Student: The target is a DUF779 domain-containing protein from Eubacteriales: MQVLAHGLVAAMLKQVRQDRLGNLLFYIGEGCCDGTAPYLYENFIVEPTAVQIGSAYGVPVYTSQRLAALHTGKTLILTVITSVGDRFSIESDHGLQLVLLPQPRKDDI

The starting nanobody is: QVQLVESGGGLVQAGGSLRLSCAASGFPSKNYSVYWYRQAPGKEREWVAAIVMLRDLAEYADSVKGRFTISRDNAKNTVYLQMNSLKPEDTAVYYCYVPTYTQYWGQGTQVTVSA

Folding the sequences together gives this model.
């Protein structure tokens, strides 16, 4: 499982850093209906079995052992939209929401 | 019946400017982000710029920072890419892209920058 962050994530992190000085991490958790849900946390202690699958703009990206195994060989794209509700994710304080989407396919042309 | 339609491409000399448009229709809401990608012959598609439609939050690839500006008109559901100080290496087909669970791509508009 690999996650690549798009440039809007960097813009979101700049806003979060205006009022968050602690250690940030991304966590990819279980989503609805076989999906995934991305979260941004500050000073969060991951479970002992968590897998670090990479980093985005210097911020580590974790997921569960189960999700890392389930998505072996897949690449997902982390990006940002406007918040649609409280997700218990710190970008929501800035009216933003992380989403995790399939990588754009080169043969879509 | 979502559609993305790019326009504004053409032939321009190096140092010139072009403004691309991406007209979006058929989306159930305006809460999406719009990306510009480009693809030169024999190269992989590369990201250029992106904007959140409901907020004026944008970002750029390093290769275009300071030369390109992305903007939006939410009343028209249209995103613009103002391309200044164009270089021959900017020659590509430019695509707008809306990443949802269904990936929406426009058909592209050709930009050609001559030396």
């Amino acid at each position: 499982m690999q996650v690549l962050a798009h440039g809007l994530v960097a813009a979101m992190l700049k806003q979060v850093r205006q009022d968050r000085l602690g250690n940030l991490l991304f966590y990819i958790g279980e989503g609805c209906c076989d999906g995934t849900a991305p979260y941004l946390y500050e000073n969060f202690i991951v479970e002992p079995t968590a897998v670090q699958i990479g980093s985005a703009y210097g911020v580590p990206v974790y997921t569960s052992q189960r999700l890392a195994a389930l998505h072996t060989g897949k690449t997902l794209i982390l990006t940002v939209i406007t918040s649609v509700g409280d997700r218990f994710s710190i970008e929501s304080d800035h009216g933003l929401q992380l989403v995790l989407l399939p990588q754009p396919r080169k043969d879509d042309i | 019946q979502v559609q993305l339609v790019e326009s504004g491409g053409g032939l321009v000399q190096a140092g010139g400017s072009l403004r691309l448009s991406c007209a979006a229709s058929g989306f159930p809401s305006k809460n999406y982000s719009v990306y510009w990608y480009r693809q030169a012959p024999g190269k992989e598609r590369e990201w250029v710029a992106a904007i959140v439609m409901l907020r004026d939050l944008a970002e750029y690839a390093d290769s275009v920072k300071g030369r390109f500006t992305i903007s939006r008109d939410n009343a028209k559901n249209t995103v613009y890419l103002q391309m200044n100080s164009l270089k021959p290496e900017d020659t590509a087909v430019y695509y707008c892209y809306v990443p949802t669970y269904t990936q929406y791509w426009g058909q592209g508009t050709q930009v050609t920058v001559s030396a």

Tutor: Every structure and outcome here is computed rather than measured, with each effect judged by comparing predicted interfaces.

Student: Numbering each chain sequentially, what do Y32I, R55F and L57T do to the nanobody?

Tutor: They are predicted to be strongly deleterious. In the parent's CDR2, Arg55 hydrogen-bonds to the target's Gln15 and His94 backbone, while Leu57 rests against target Ala11 and Leu96. Tyr32 in CDR1 only grazes the target. Phenylalanine cannot make arginine's bonds and threonine offers less nonpolar surface, but the design has no reliable pose to confirm either explanation.

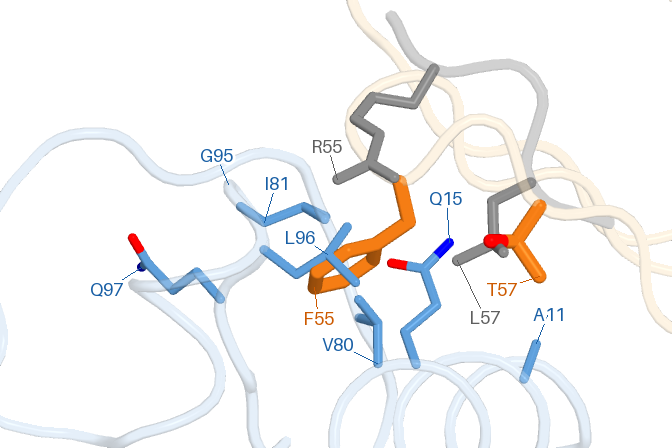
R55F and L57T on the parent's pose, with old side chains gray, new ones orange, and target residues including Ala11, Gln15 and Leu96 blue. The close-ups each come from a single predicted structure, whose polar contacts are dashed; the text goes by what most predictions agree on, which may be fewer bonds.

Student: What about L54M, L57Y and A58G, all in CDR2?

Tutor: This design is predicted to bind far worse, and its placement is uncertain. Binder Leu54 and Ala58 hardly reach the target. Tyrosine may crowd the site of Leu57, or glycine may loosen the loop.

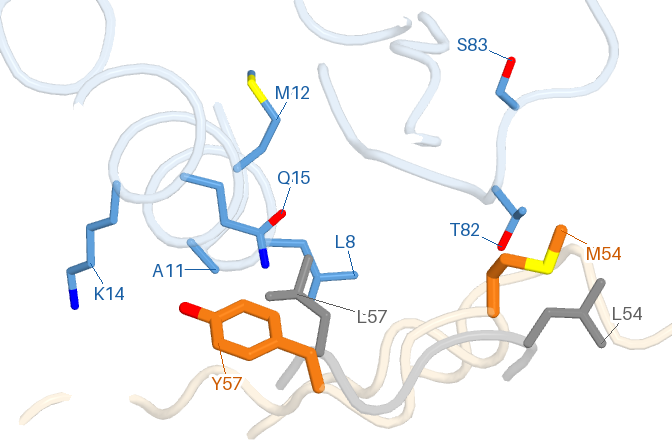
L57Y and L54M on the parent's pose, near target Ala11, Gln15 and Thr82.

Student: And S33W, Y35T and R55H?

Tutor: The modelled interface deteriorates sharply, leaving no dependable pose. In the parent's CDR1, Ser33 bonds to the backbone of target Val80, and Tyr35 touches target His6 and Leu8 while bonding to Thr79. Tryptophan may not fit so near a strand, though the other mutations also disturb contacts.

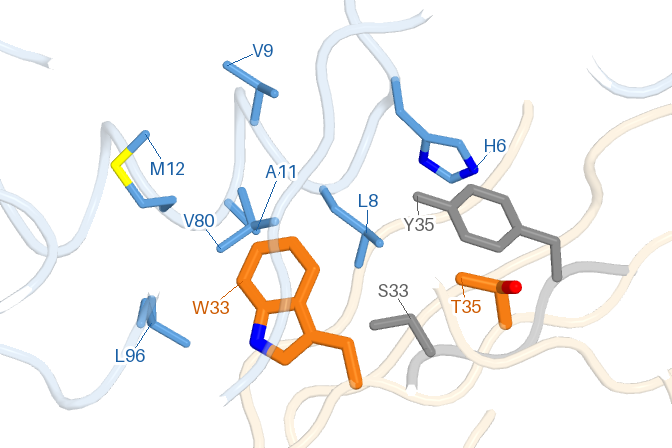
S33W and Y35T with target His6, Leu8 and Val80.

Student: What does M53N do alone?

Tutor: It is predicted to be beneficial, and this design becomes the parent. Met53 in CDR2 has no consistent contact, whereas Asn53 makes a backbone hydrogen bond to target Thr82. Binder Val52 gains packing against target Thr82 and Leu96, and binder Asn31 against Val84, although Arg55 loses its bond to target His94. Since the new bond uses the backbone, asparagine may help by letting the loop settle differently.

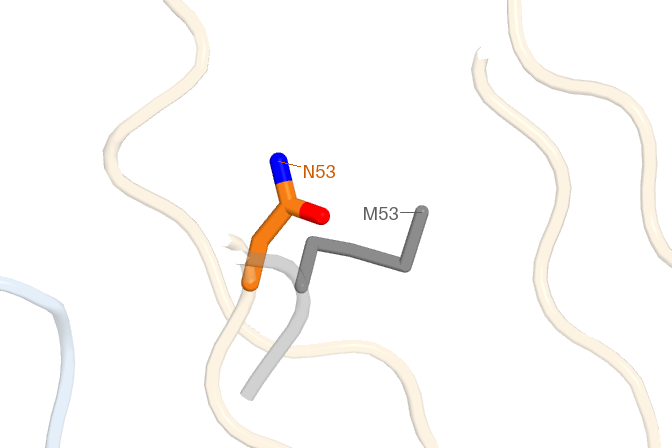
M53N in the binder.

Student: How do A50F, R55T and Y101V fare?

Tutor: Predicted affinity decreases greatly, and no convincing complex emerges. The parent's Ala50 touches target Leu8, perhaps leaving little room for a ring. Its Arg55 now lies against target Thr82 and bonds to the Gly95 backbone, probably beyond threonine's reach. Tyr101 in CDR3 makes only glancing contact.

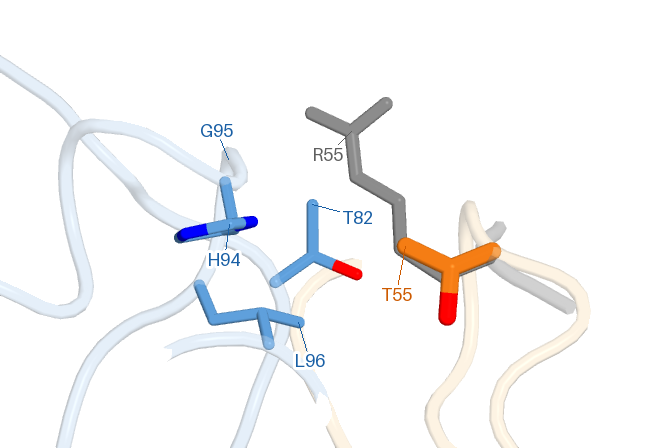
R55T on the parent's pose, beside target Thr82, Gly95 and Leu96.

Student: What happens with Y35D and P99V?

Tutor: The modelled interface improves greatly, and both are carried forward. Binder Asp35 trades tyrosine's contacts for a hydrogen bond to target His6. In CDR3, Val99 keeps proline's contact with target Leu101 and adds Ile81, a good match for a branched nonpolar side chain. Binder Tyr32 and Tyr101 gain bonds to target Thr82 and Gln97 respectively, while binder Gln103 loses its bond to the Pro102 backbone. Neither mutation can be credited separately.

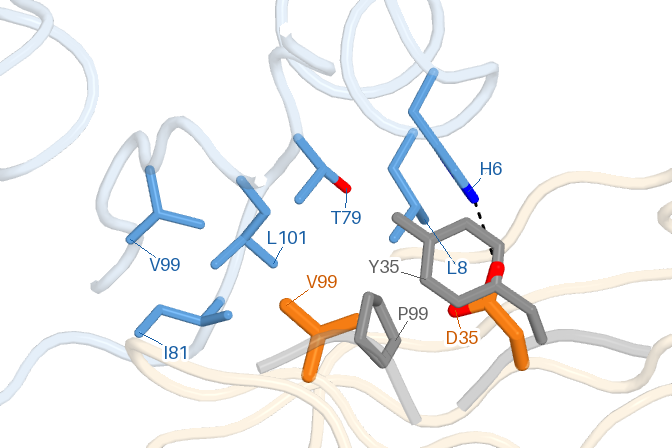
Y35D and P99V with target His6, Thr79, Ile81 and Leu101.

Student: What about Y32K, Y97F and T100E?

Tutor: They are predicted to be very harmful. Binder Lys32 loses the backbone bond to target Thr82, and Glu100 lacks even threonine's faint contacts, while Phe97 still meets target Pro104. Binder Ser33 and Val52 also come away from target Ile81 and Leu96, suggesting that the loops shift.

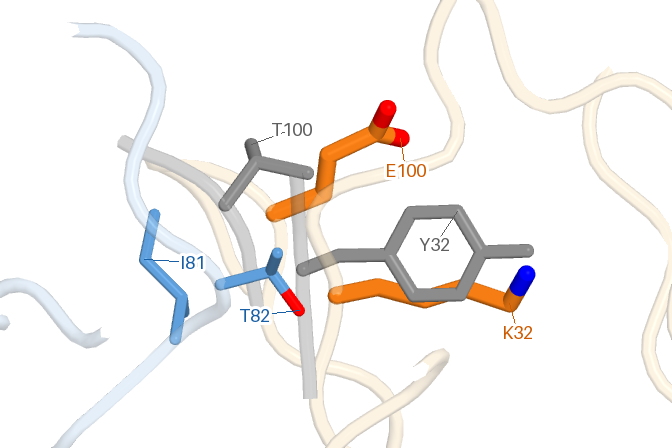
Y32K and T100E with target Ile81 and Thr82.

Student: And N31Y, L57Y and T100W?

Tutor: The design is predicted to bind much worse, with no trustworthy pose. The parent's Leu57 nestles among target Ala11, Met12, Gln15 and Leu96, its Asn31 touches target Thr82 and Val84, and its Thr100 is peripheral. Added aromatic bulk could obstruct any of these sites.

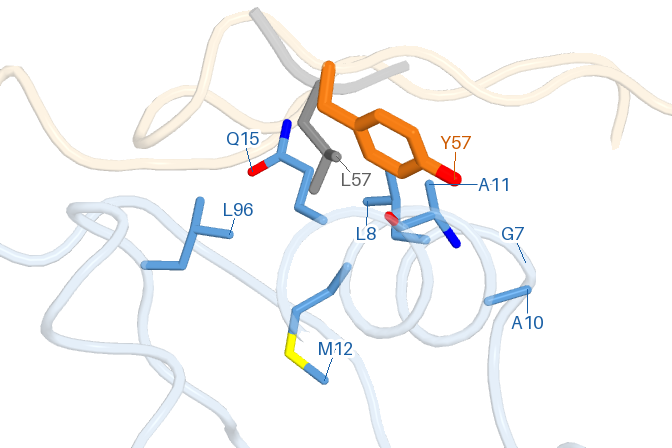
L57Y on the parent's pose, among target Ala11, Met12, Gln15 and Leu96.

Student: What does E59L do?

Tutor: Predicted affinity decreases steeply, and the binder cannot be placed reliably. Glu59 in CDR2 lies against target Gly7 and Leu8, at the start of a helix. A negative charge often suits that end of a helix, which might explain why leucine is a poor substitute.

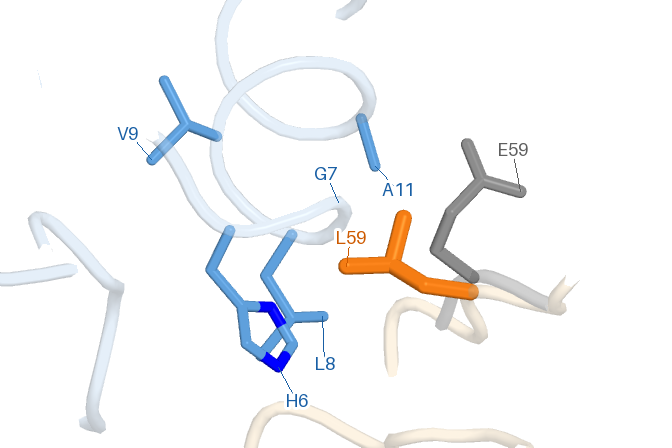
E59L on the parent's pose, near target His6, Gly7 and Leu8.

Student: How about D35A with Y101E?

Tutor: The pair is predicted to be strongly deleterious. Binder Ala35 loses the bond to target His6, and binder Glu101 gives up tyrosine's bond to target Gln97 and its packing on that residue and target Val99. A flexible, charged side chain probably covers this strand less well than a ring, but the effects are not separated here.

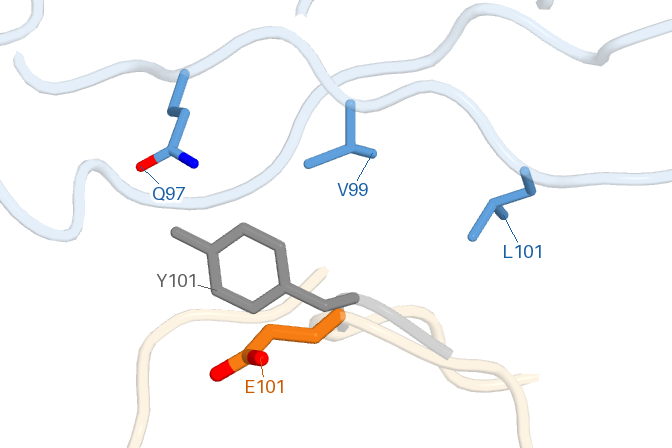
Y101E with target Gln97, Val99 and Leu101.

Student: What of R55L, E59F and Y101L?

Tutor: The modelled interface deteriorates severely, and the pose becomes uncertain. These nonpolar replacements cannot reproduce the side-chain bonds to target Gly95 and Gln97, and the binder again loses Glu59.

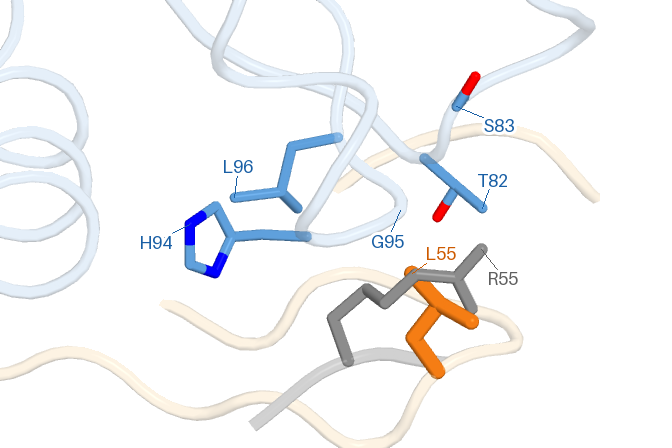
R55L with target Thr82, Gly95 and Leu96.

Student: And T102S?

Tutor: It is predicted to be neutral, so the parent stays. Either side chain at this CDR3 position merely brushes target Leu101. Binder Gln103 regains its bond to target Pro102, while binder Trp105 loses contact with target Asp108.

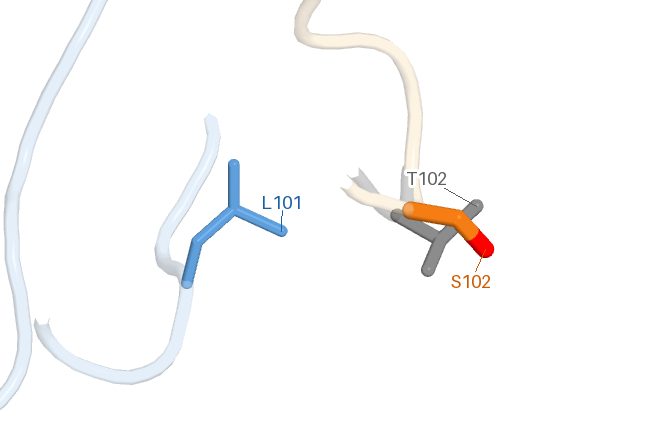
T102S beside target Leu101.

Student: What do N31G, A50L and Y97I do?

Tutor: They are predicted to be very harmful, with no credible pose to inspect. The original residues touch target Thr82 and Val84, Leu8, and Pro104 respectively. Glycine removes a contacting side chain and leucine may overfill alanine's space, though the cause is unresolved.

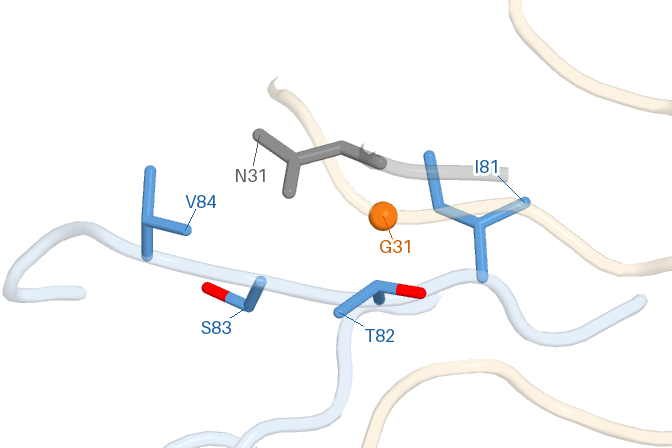
N31G on the parent's pose, near target Thr82 and Val84.

Student: What about V52F and R55L?

Tutor: This design is predicted to bind far worse and has no clear placement. Binder Val52 is surrounded by target Leu8, Val80, Ile81, Thr82 and Leu96, so phenylalanine is plausibly too large. Losing arginine's bond to target Gly95 could also contribute.

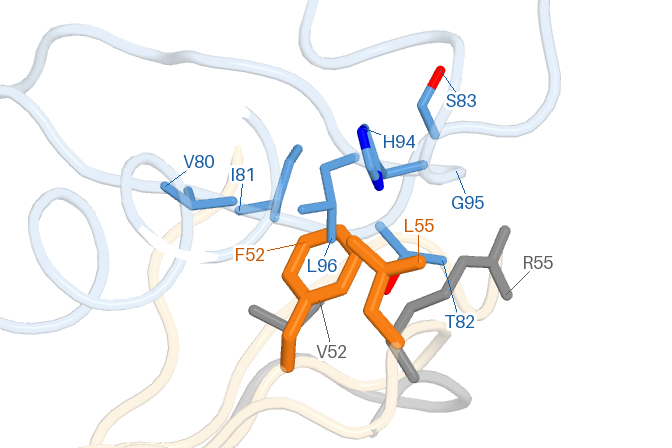
V52F and R55L on the parent's pose, with target Ile81, Thr82, Gly95 and Leu96.

Student: How do A58Y, Y97H and T102S fare?

Tutor: Predicted affinity increases, and all three enter the parent. The contacts do not readily explain it. Binder Tyr58 and Ser102 remain marginal, and His97 loses tyrosine's packing on target Pro104. Binder Gln103 bonds to target Pro102 again, but that also happens with the neutral T102S alone.

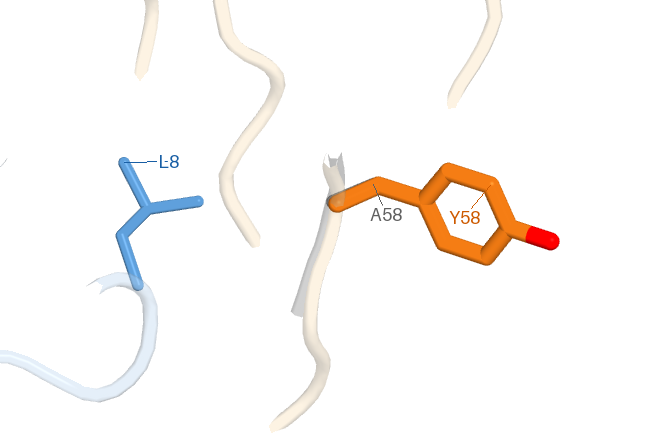
A58Y beside target Leu8.

Student: And N53A with Y101W?

Tutor: The pair is predicted to be deleterious. Binder Ala53 keeps the backbone bond to target Thr82, whereas Trp101 leaves target Gln97 and Val99 for Val84. That points toward the loss of tyrosine, without isolating it.

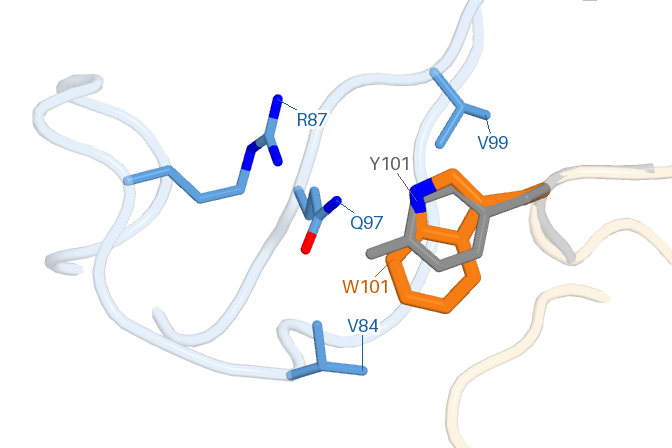
Y101W with target Val84, Gln97 and Val99.

Student: What happens with N31Y, Y32R and L57H?

Tutor: The modelled interface deteriorates greatly, and the pose is in doubt. The parent's Asn31 and Tyr32 both engage target Thr82, while its Leu57 fills a mostly nonpolar site formed by target Leu8, Ala11, Met12, Gln15 and Leu96. A polar histidine ring may suit that site poorly, though the CDR1 mutations could matter as much.

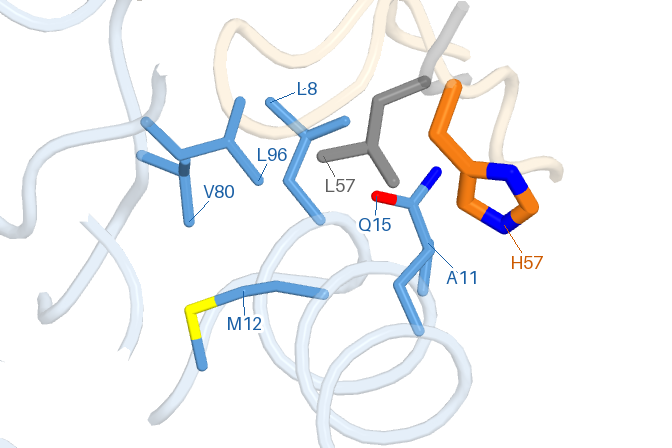
L57H on the parent's pose, among target Leu8, Ala11, Met12, Gln15 and Leu96.

Student: What does D35G do?

Tutor: It is predicted to be harmless but no improvement, so the parent keeps Asp35. Glycine loses the bond and packing with target His6, which therefore seem dispensable. The earlier gain may owe more to removing Tyr35 or adding binder Val99, and the loss with D35A may owe more to Y101E.

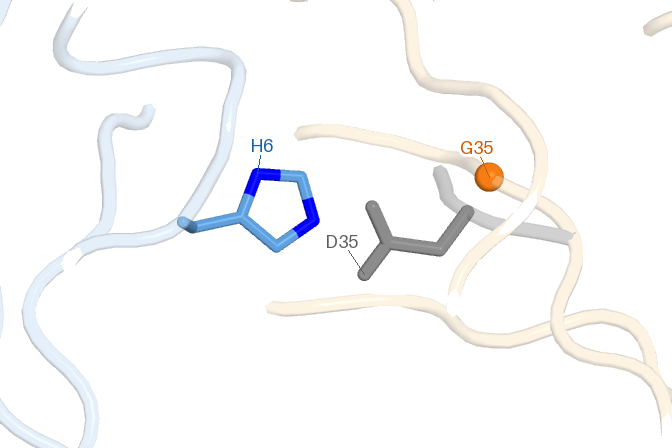
D35G beside target His6.

Student: Which design is best overall?

Tutor: The one carrying Y35D, M53N, A58Y, Y97H, P99V and T102S, which has a confidently modelled interface and is predicted to bind far better than the starting nanobody. Its sequence is: QVQLVESGGGLVQAGGSLRLSCAASGFPSKNYSVDWYRQAPGKEREWVAAIVNLRDLYEYADSVKGRFTISRDNAKNTVYLQMNSLKPEDTAVYYCHVVTYSQYWGQGTQVTVSA

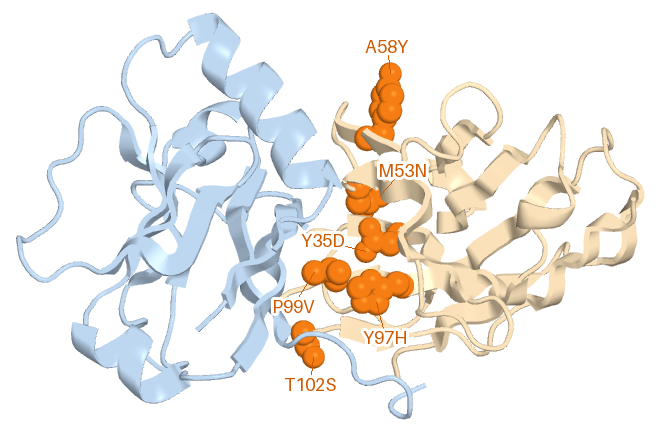
The final complex, with the target pale blue, the binder pale orange and the side chains that differ from the start as orange spheres.

Student: So what does this target want from a binder?

Tutor: The predictions favor hydrogen bonds along the target strand from Val80 to Thr82, made by binder Ser33 and the backbone at positions 32 and 53. Around these, they favor modestly sized nonpolar side chains: binder Ala50 against target Leu8, binder Val52 and Leu57 between that helix and the strands, and binder Val99 against target Ile81 and Leu101. They also favor keeping binder Arg55 to reach target Gly95, binder Tyr101 to cover and bond to target Gln97, and binder Glu59 beside target Gly7. Binder position 35 accepts aspartate or glycine, and position 102 threonine or serine.

The clearest thing to avoid is leucine at binder position 59, predicted to be harmful by itself. Added bulk at positions 33, 50, 52 and 57 and replacement of Arg55 or Tyr101 also look unfavorable, although that evidence comes only from designs with several mutations.